Designing a minibinder against an Actinomycetota AP lyase

A protein surface that mixes charged side chains with exposed hydrophobic groups poses a double problem: a binder has to cover the greasy parts while giving a partner to each polar group it buries. The target here, a DNA-(apurinic or apyrimidinic site) lyase from Actinomycetota, offered such a surface, and the binder was a 76-residue helical miniprotein. All structures and effects on binding below are a model's predictions, not measurements.

Target sequence: MPEGHVIHRAARLHSARFGGETVRAWSPQGRFSEGAARVDGTVLERAEARGKHLFYTWSSGDILHVHLGLFGKFKIFATDPPEPSEATRLAIAASTGTLYLAGATIVELIDPDSREAVEARLGPDPLAPRPGDAERFATLLSRRSVAIGSALLDQRAIAGVGNVYRAELLFLAGIDPATPAKVVDEAQSEALWELAREHLAVGERSGRIVTVDPDEVGADSRTSLRRAERLYVYHRDGEGCRRCGTEISRGELGGRGIWWCSRCQS

Starting binder: SDLFLYIPEDLKIKLGLIISGIYTFGFSKDEEKLFKELKEVLEEIKNKDVKEEIVEEVYFVAKDEEFKKRLLEVIK

Predicted complex (target, then binder):
Amino acid sequence: MPEGHVIHRAARLHSARFGGETVRAWSPQGRFSEGAARVDGTVLERAEARGKHLFYTWSSGDILHVHLGLFGKFKIFATDPPEPSEATRLAIAASTGTLYLAGATIVELIDPDSREAVEARLGPDPLAPRPGDAERFATLLSRRSVAIGSALLDQRAIAGVGNVYRAELLFLAGIDPATPAKVVDEAQSEALWELAREHLAVGERSGRIVTVDPDEVGADSRTSLRRAERLYVYHRDGEGCRRCGTEISRGELGGRGIWWCSRCQS
Amino acid sequence: SDLFLYIPEDLKIKLGLIISGIYTFGFSKDEEKLFKELKEVLEEIKNKDVKEEIVEEVYFVAKDEEFKKRLLEVIK
């Protein structure tokens, strides 16, 4: 599942490759042909991320809103792009390369008011922080009686955290996922915010979620971690906790699976 | 992150189309067709965790409360 780290990485990389470029745009599958035609022959000014949402600003004044969901995928080709599949919702081509977008839940053109409305519903974004966001996050948690594990999935409380990061961040913070959010004190909220800032930034730089400290598994660096070594708890139920050996627990919070170490997160 | 590694690419493409359609149509006349297609695809998926993640994504995008109720019954 793409979480905020991949979305922010896409925004940065797409701005770098296509920013300032005139594009050809079309919809190979046809379900976005009218929208593609509006931006065809115009300049992509920039791509920006807020939580799990992408916004592409075009010289036409249009804003392309993308939400990848579970199956959304970008493919980028510097040269000689293959024929786009029939599932490709949007293709753009510039002198700097070609991008195909398939499988995304949302691909639509919106106006600035609609963009503002989307952004207004989002909590603080660890990858686009503003002054006071740590305090705002703590305040938002203090008002929630639901479990912290449920609150961290709520994009109104924190933007860009999904099911993998909620489990990993709660492990790193030593917080029981069933703890009511309002009981999580200010110091714990601040620590959780700083862990989100740190680990989502690592994910943005690498393009994948890696929360494990390499030293704890005898690896030289995060890049040398094998796939099975990258996470502390997520989908590791039945395995031993990397820090204490206790069997990783599994449950459900906020309608989704959650994993934790009962000893480390007591 | 690796939960979907073993799902065939054509199945991922089909799921993406179904989920995008559910978002786009909401209360549309095509909703019953999309629900039937989703149910058929989910029957091809044996891993319960994969099914739960897909159902959660559909629940996120669906706007109709009756559709959401039917969806939760599929994963029983």
């Amino acid at each position: 599942m793409p979480e905020g780290h991949v979305i922010h990485r896409a925004a940065r990389l797409h701005s770098a490759r296509f920013g300032g470029e005139t594009v050809r745009a079309w919809s190979p599958q046809g379900r976005f042909s009218e929208g593609a035609a509006r931006v065809d022959g115009t300049v992509l000014e920039r791509a920006e991320a807020r939580g799990k949402h992408l916004f592409y600003t075009w010289s036409s004044g249009d804003i392309l809103h993308v939400h990848l969901g579970l199956f959304g995928k970008f493919k980028i080709f510097a040269t000689d792009p293959p024929e786009p599949s029939e599932a490709t919702r949007l293709a753009i081509a510039a002198s700097t390369g070609t991008l195909y977008l398939a499988g995304a839940t949302i691909v639509e053109l919106i106006d600035p008011d609609s963009r503002e409305a989307v952004e207004a519903r989002l909590g603080p974004d660890p990858l686009a922080p503003r002054p006071g966001d740590a305090e705002r996050f703590a305040t938002l948690l203090s008002r929630r009686s639901v479990a912290i594990g449920s609150a961290l999935l709520d994009q109104r409380a924190i933007a860009g955290v999904g099911n993998v990061y909620r489990a990993e961040l709660l492990f790193l913070a030593g917080i029981d996922p069933a703890t009511p959010a309002k009981v999580v004190d200010e110091a714990q909220s601040e620590a959780l915010w700083e862990l989100a800032r740190e680990h989502l930034a690592v994910g943005e730089r690498s393009g994948r979620i890696v929360t494990v400290d390499p030293d704890e598994v005898g690896a030289d660096s995060r890049t040398s971690l094998r796939r099975a070594e990258r996470l502390y708890v997520y989908h590791r139920d039945g395995e031993g906790c990397r820090r204490c050996g206790t069997e990783i627990s599994r449950g459900e919070l906020g309608g989704r699976g959650i994993w934790w170490c009962s000893r480390c997160q007591s | 992150s690796d939960l979907f590694l073993y799902i065939p690419e054509d199945l991922k493409i089909k799921l993406g189309l179904i989920i995008s359609g559910i978002y786009t149509f909401g209360f549309s006349k095509d909703e019953e067709k999309l629900f039937k297609e989703l149910k058929e695809v989910l029957e091809e998926i044996k891993n319960k965790d994969v099914k739960e993640e897909i159902v959660e994504e559909v629940y996120f995008v669906a706007k109709d409360e009756e559709f959401k109720k039917r969806l939760l019954e599929v994963i029983k």

Each variant was built on the best design so far and compared with it. All substitutions were in the binder, which met the target mainly through helices 1 and 3.

1. S20V and D49K replaced a helix 1 serine hydrogen-bonded to target R89 and a helix 3 aspartate that touched target H235 and paired with R250. The pair was expected to weaken the complex. No reliable pose emerged, but valine cannot make that hydrogen bond, and lysine would probably repel the arginine.

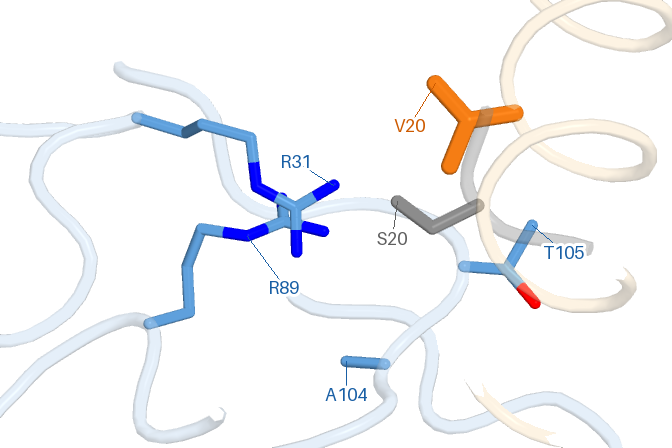
S20V near target R31, R89, A104 and T105, with the old side chain gray, the new one orange and target residues blue. In every panel, a dashed line is a polar contact in that particular model; the text counts only contacts that most of the models share.

2. S20Q changed the same serine, while I54L altered a helix 3 residue resting on target F71. The predicted outcome was a decline in binding. Both substitutions were chemically mild, and without a dependable pose the cause remained unclear.

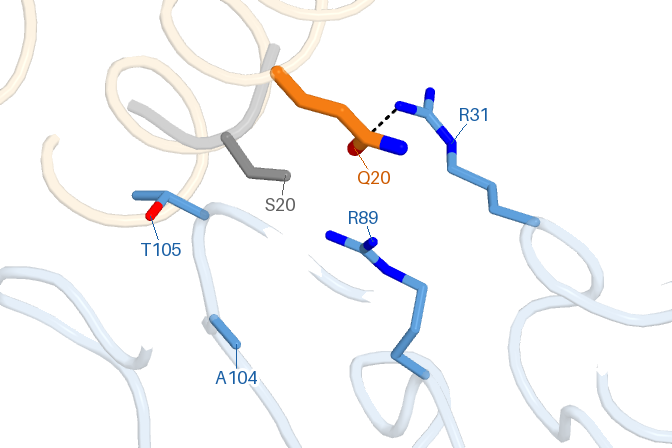
S20Q near target R31, R89 and T105.

3. S20Q came next with L17E, at a helix 1 leucine that grazed target Q29 and R31. The binder's modelled hold was stronger, making this the best design so far. Q20 hydrogen-bonded to target R89 and also lay against T105, perhaps thanks to its longer reach, while E17 found no steady partner. The binder shifted, gaining a salt bridge from its K48 to target E252 and losing some packing on target F71. The contrast with variant 2 suggested that I54L had hurt, L17E had helped, or both.

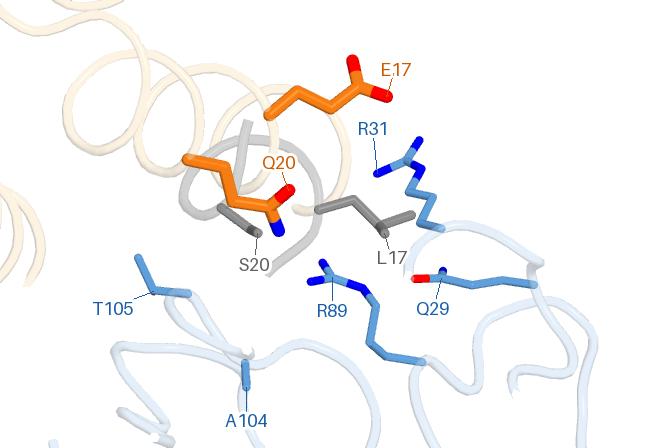
S20Q and L17E with target Q29, R31, R89 and T105.

4. Y23F and E56Q altered a helix 1 tyrosine that lay on target I106 and hydrogen-bonded to E108, and a helix 3 glutamate paired with target K52 and R256. They were expected to weaken the complex greatly. No credible pose remained, plausibly because the hydroxyl, the charge or both were needed.

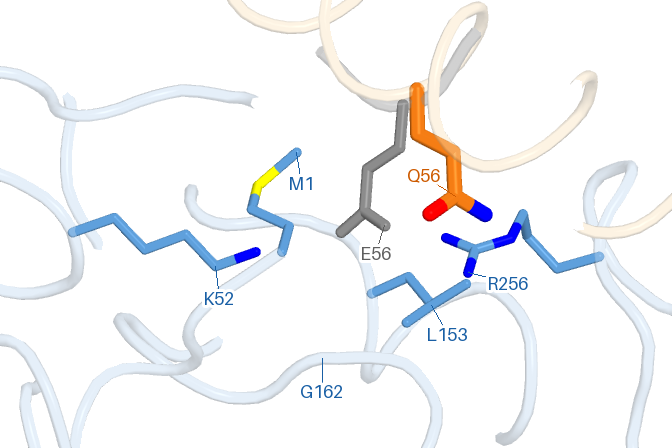
E56Q laid onto the earlier design's pose, near target M1, K52 and R256.

5. K12L replaced a helix 1 lysine lying against target F71, and E53V removed a helix 3 salt bridge to target R256. The result was a steep predicted decline, with no settled pose. Leucine may not reproduce the way lysine's flexible chain lies along a ring, and valine is a poor helix former.

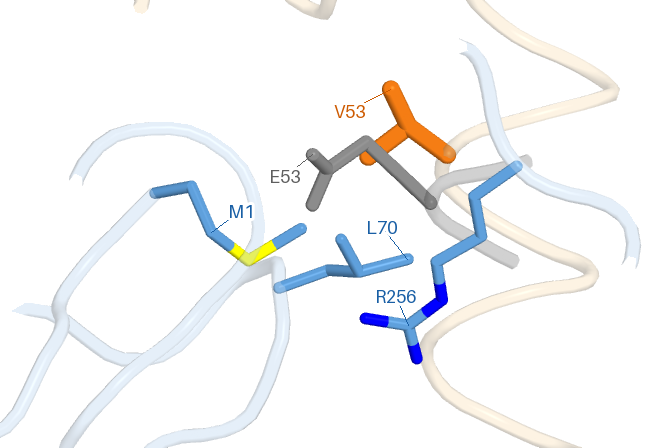
E53V beside target M1, L70 and R256.

6. K12I and Y23I put isoleucine in place of the residues touching target F71 and target I106 and E108, respectively. The computed hold was far weaker. The model could not place the binder reliably; a short, branched side chain probably lacked the reach of one or both originals.

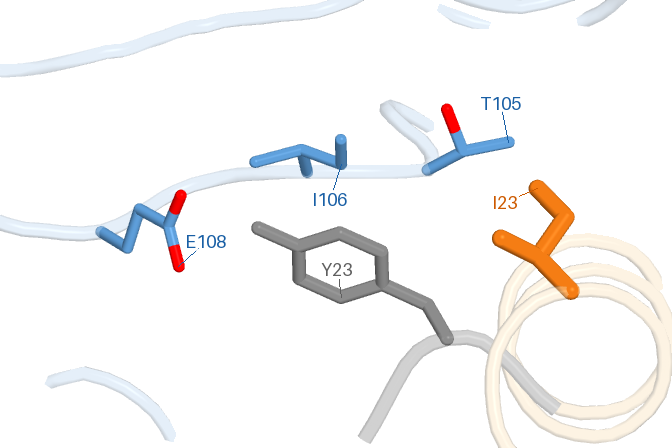
Y23I beside target T105, I106 and E108.

7. Q20E put a charge on the glutamine contacting target R89 and T105, and E53A removed the glutamate paired with target R256. The complex was expected to be much weaker. Glutamate near arginine looks attractive, but it cannot donate hydrogen bonds as glutamine does. With no trustworthy pose, neither substitution could be singled out.

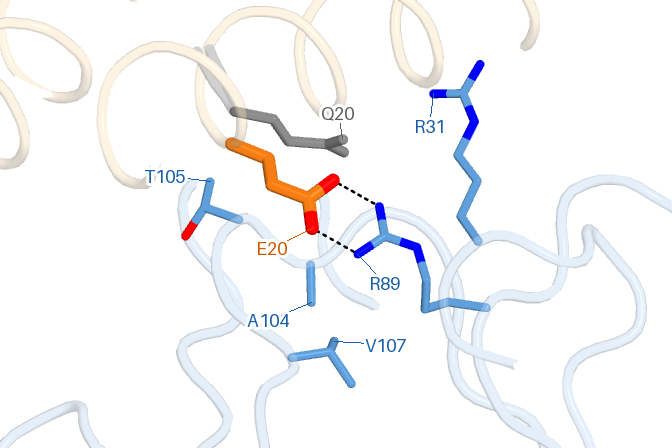
Q20E among target R31, R89, A104 and T105.

8. F4R and F60Q replaced an N-terminal loop phenylalanine on target L70 and F71, and a helix 3 phenylalanine against target K52, H53, H67 and Q155. Predicted binding declined. The binder moved, R4 reached the backbone of target H235, and Q60 had no lasting contact. Binder E56 also lost its salt bridge to target R256. The new polar contact apparently could not make up for the lost packing.

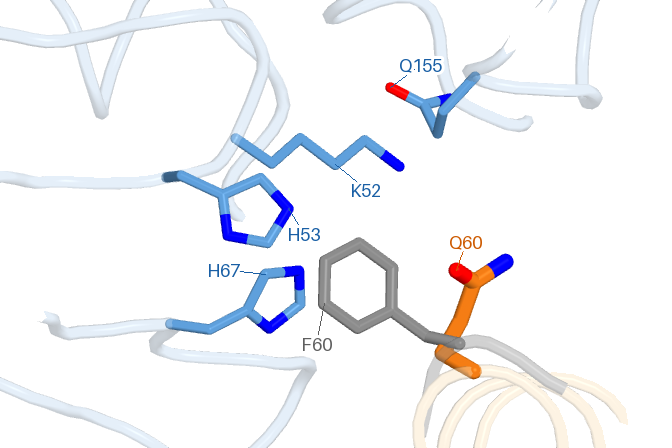
F60Q beside target K52, H53, H67 and Q155.

9. L15F enlarged a helix 1 leucine on target F71, and Q20A trimmed the glutamine bonded to target R89. The modelled hold was weaker. F15 still met target F71 and A20 still touched T105, but the pose shifted and binder Y23 lost target E108. The missing amide or the extra bulk could have been responsible.

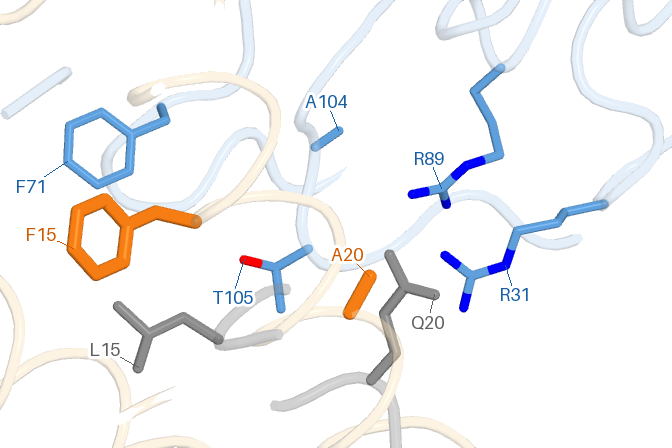
Q20A and L15F with target F71, R89 and T105.

10. D49E lengthened the acid paired with target R250, while E56R reversed the charge facing target K52 and R256. The pair was expected to weaken the complex severely. No convincing pose was found, and an arginine placed between positive groups was the likelier cause.

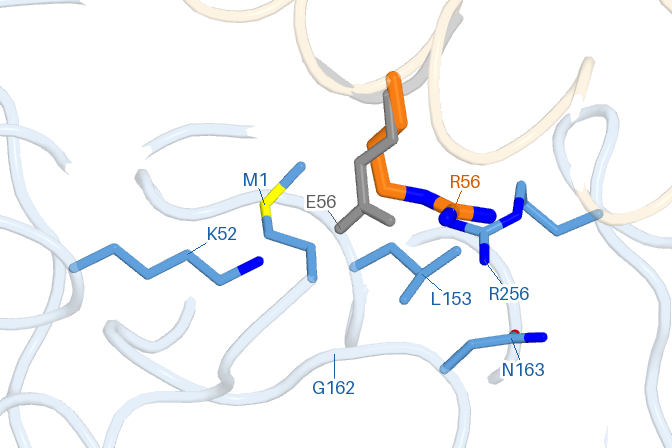
E56R laid onto the earlier design's pose, near target K52 and R256.

11. K12M and E53M put methionine at the positions contacting target F71 and R256, respectively. The outcome was a large drop in predicted binding, without a reliable pose. Methionine is unbranched, so branching alone could not explain all the losses involving these positions. Lysine's charge may have mattered, although it was never changed alone.

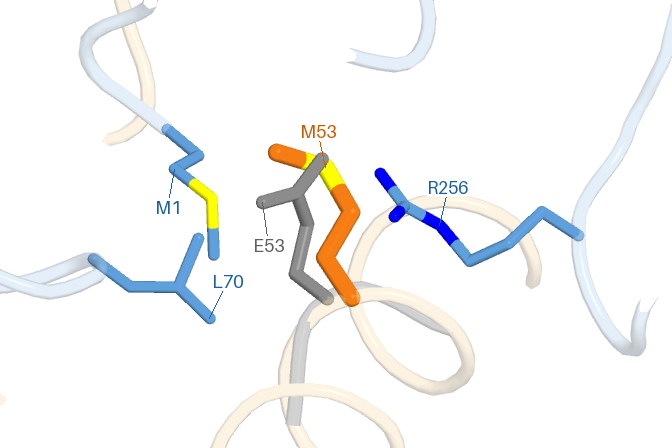
E53M beside target M1, L70 and R256.

12. G16N added a side chain where helix 1 only brushed target F71, and Y59R changed a helix 3 residue with no steady target contact. The computed hold was stronger, and both were carried forward. N16 packed against target F71 and hydrogen-bonded to the backbone of G103, whereas R59 merely skimmed target G254. That made N16 the more plausible contributor, since it supplied both packing and a polar bond.

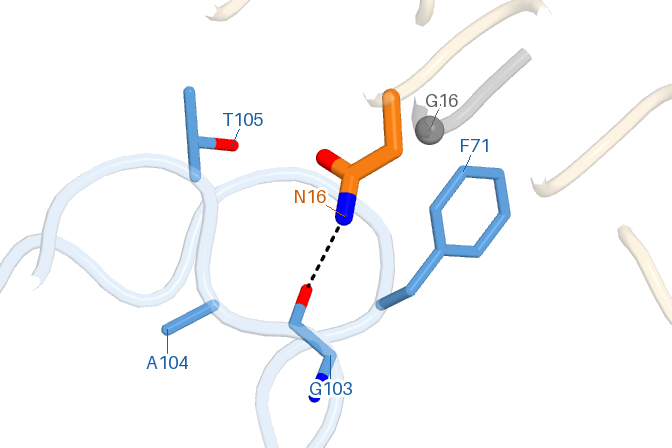
G16N near target F71, G103 and A104.

13. E44S changed a helix 2 residue with no regular target contact, and E53A again removed the salt bridge to target R256. This was expected to strengthen the complex, and both were kept. S44 stayed clear of the target, A53 lightly touched target M1, L70 and R256, and binder E52 gained packing on target G255. The salt bridge was evidently dispensable here, and alanine may fit where valine and methionine would crowd. It also cast suspicion on Q20E in variant 7.

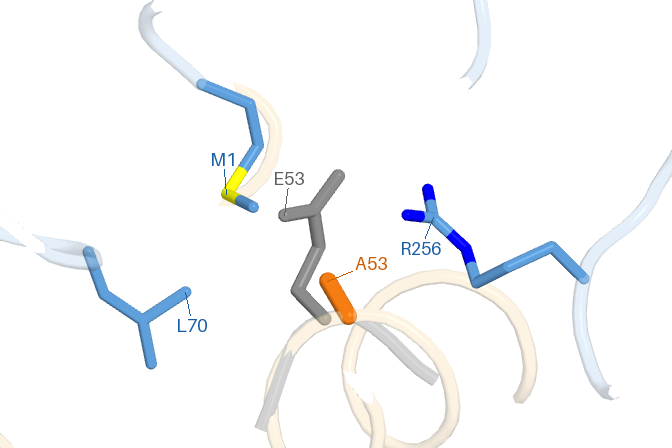
E53A beside target M1, L70 and R256.

14. E52K and E57Q changed two helix 3 glutamates. The first lay on target G255 and R256 and bonded to the G257 backbone, despite sitting near target E252; the second hydrogen-bonded to target H67 and T105. Predicted binding fell sharply, leaving no dependable pose. Any relief of repulsion from target E252 was presumably outweighed by disruption of those contacts.

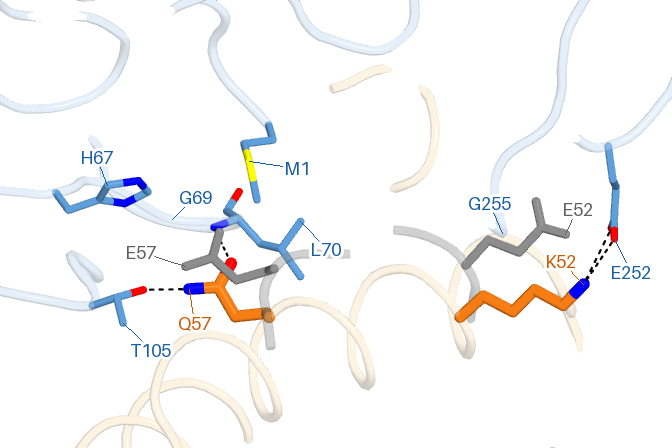
E57Q and E52K with target H67, T105, E252 and G255.

15. N16G removed the asparagine contacting target F71 and G103, and Q20T shortened the glutamine bonded to target R89 and the A104 backbone. The modelled hold was far weaker, with no credible pose. Earlier designs had docked with glycine at binder position 16, so threonine's short reach probably added to the loss.

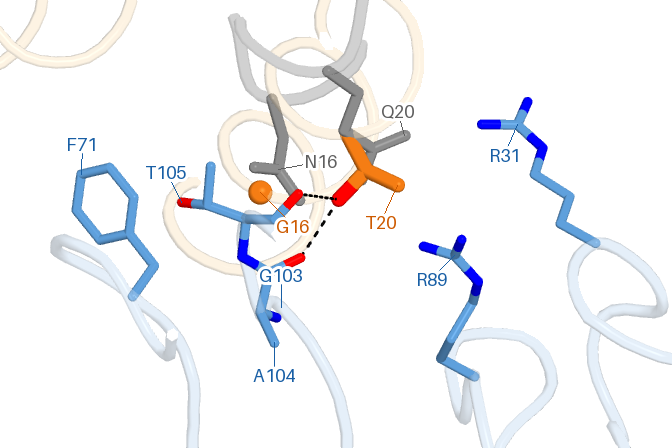
Q20T and N16G with target F71, R89, G103 and A104.

16. E17L restored leucine at a position that by then formed a salt bridge with target R31, and D49E extended the aspartate paired with target R250. The complex was expected to be stronger, and both were retained. L17 only grazed target R31, but E49 kept its salt bridge while packing against and hydrogen-bonding to target H235. The extra reach was the likely benefit, which further implicated E56R in variant 10.

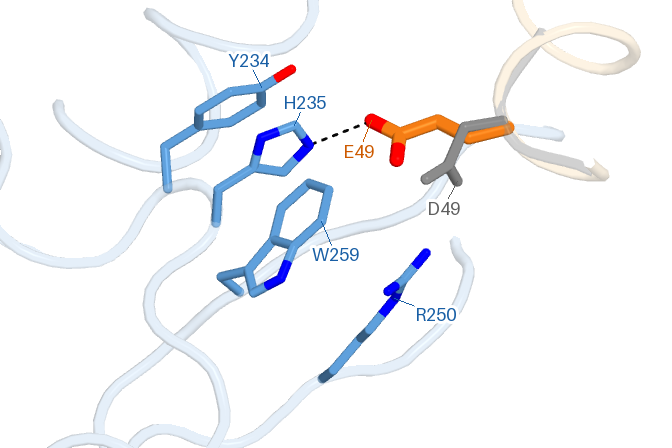
D49E near target Y234, H235, R250 and W259.

17. L15P replaced the leucine on target F71, and E52I replaced the glutamate lying along target G255 to G257. The outcome was a large predicted decline, and the binder could not be placed reliably. Proline probably disrupted helix 1, and isoleucine offers no side-chain hydrogen bond.

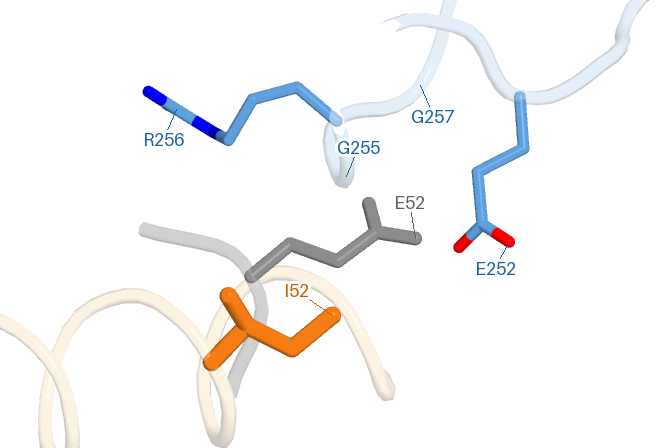
E52I near target E252, G255, R256 and G257.

The best design overall was variant 16, predicted to bind far better than the start and modelled with a confident interface. It carried G16N, S20Q, E44S, D49E, E53A and Y59R.

Final binder: SDLFLYIPEDLKIKLNLIIQGIYTFGFSKDEEKLFKELKEVLESIKNKEVKEAIVEEVRFVAKDEEFKKRLLEVIK

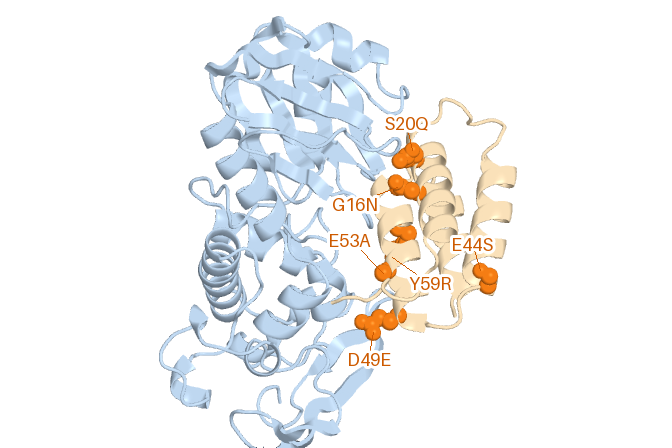
The final complex, with the target pale blue, the binder pale orange and side chains that differ from the start as orange spheres.

Because substitutions came in pairs, the preferences of individual positions remain inferences. The predictions favored covering target L70 and F71 with binder F4, K12, L15, N16 and I54, and keeping an aromatic ring at binder position 60 against target H53 and H67. Along helix 1 they favored polar groups with the right reach: N16 for the target G103 backbone, Q20 for target R31, R89 and A104, and Y23 for target E108.

On helix 3 they favored glutamates at position 49 for target H235 and R250, at 52 for the target G257 backbone, at 56 for target R256, and at 57 for target H67 and T105. Binder K48 complemented target E252, and a small alanine suited binder position 53. The changes to avoid, on this computed evidence, were positive charges at binder positions 49, 52 and 56, hydrophobic replacements for K12 or Y23, short or acidic replacements for Q20, and proline within helix 1.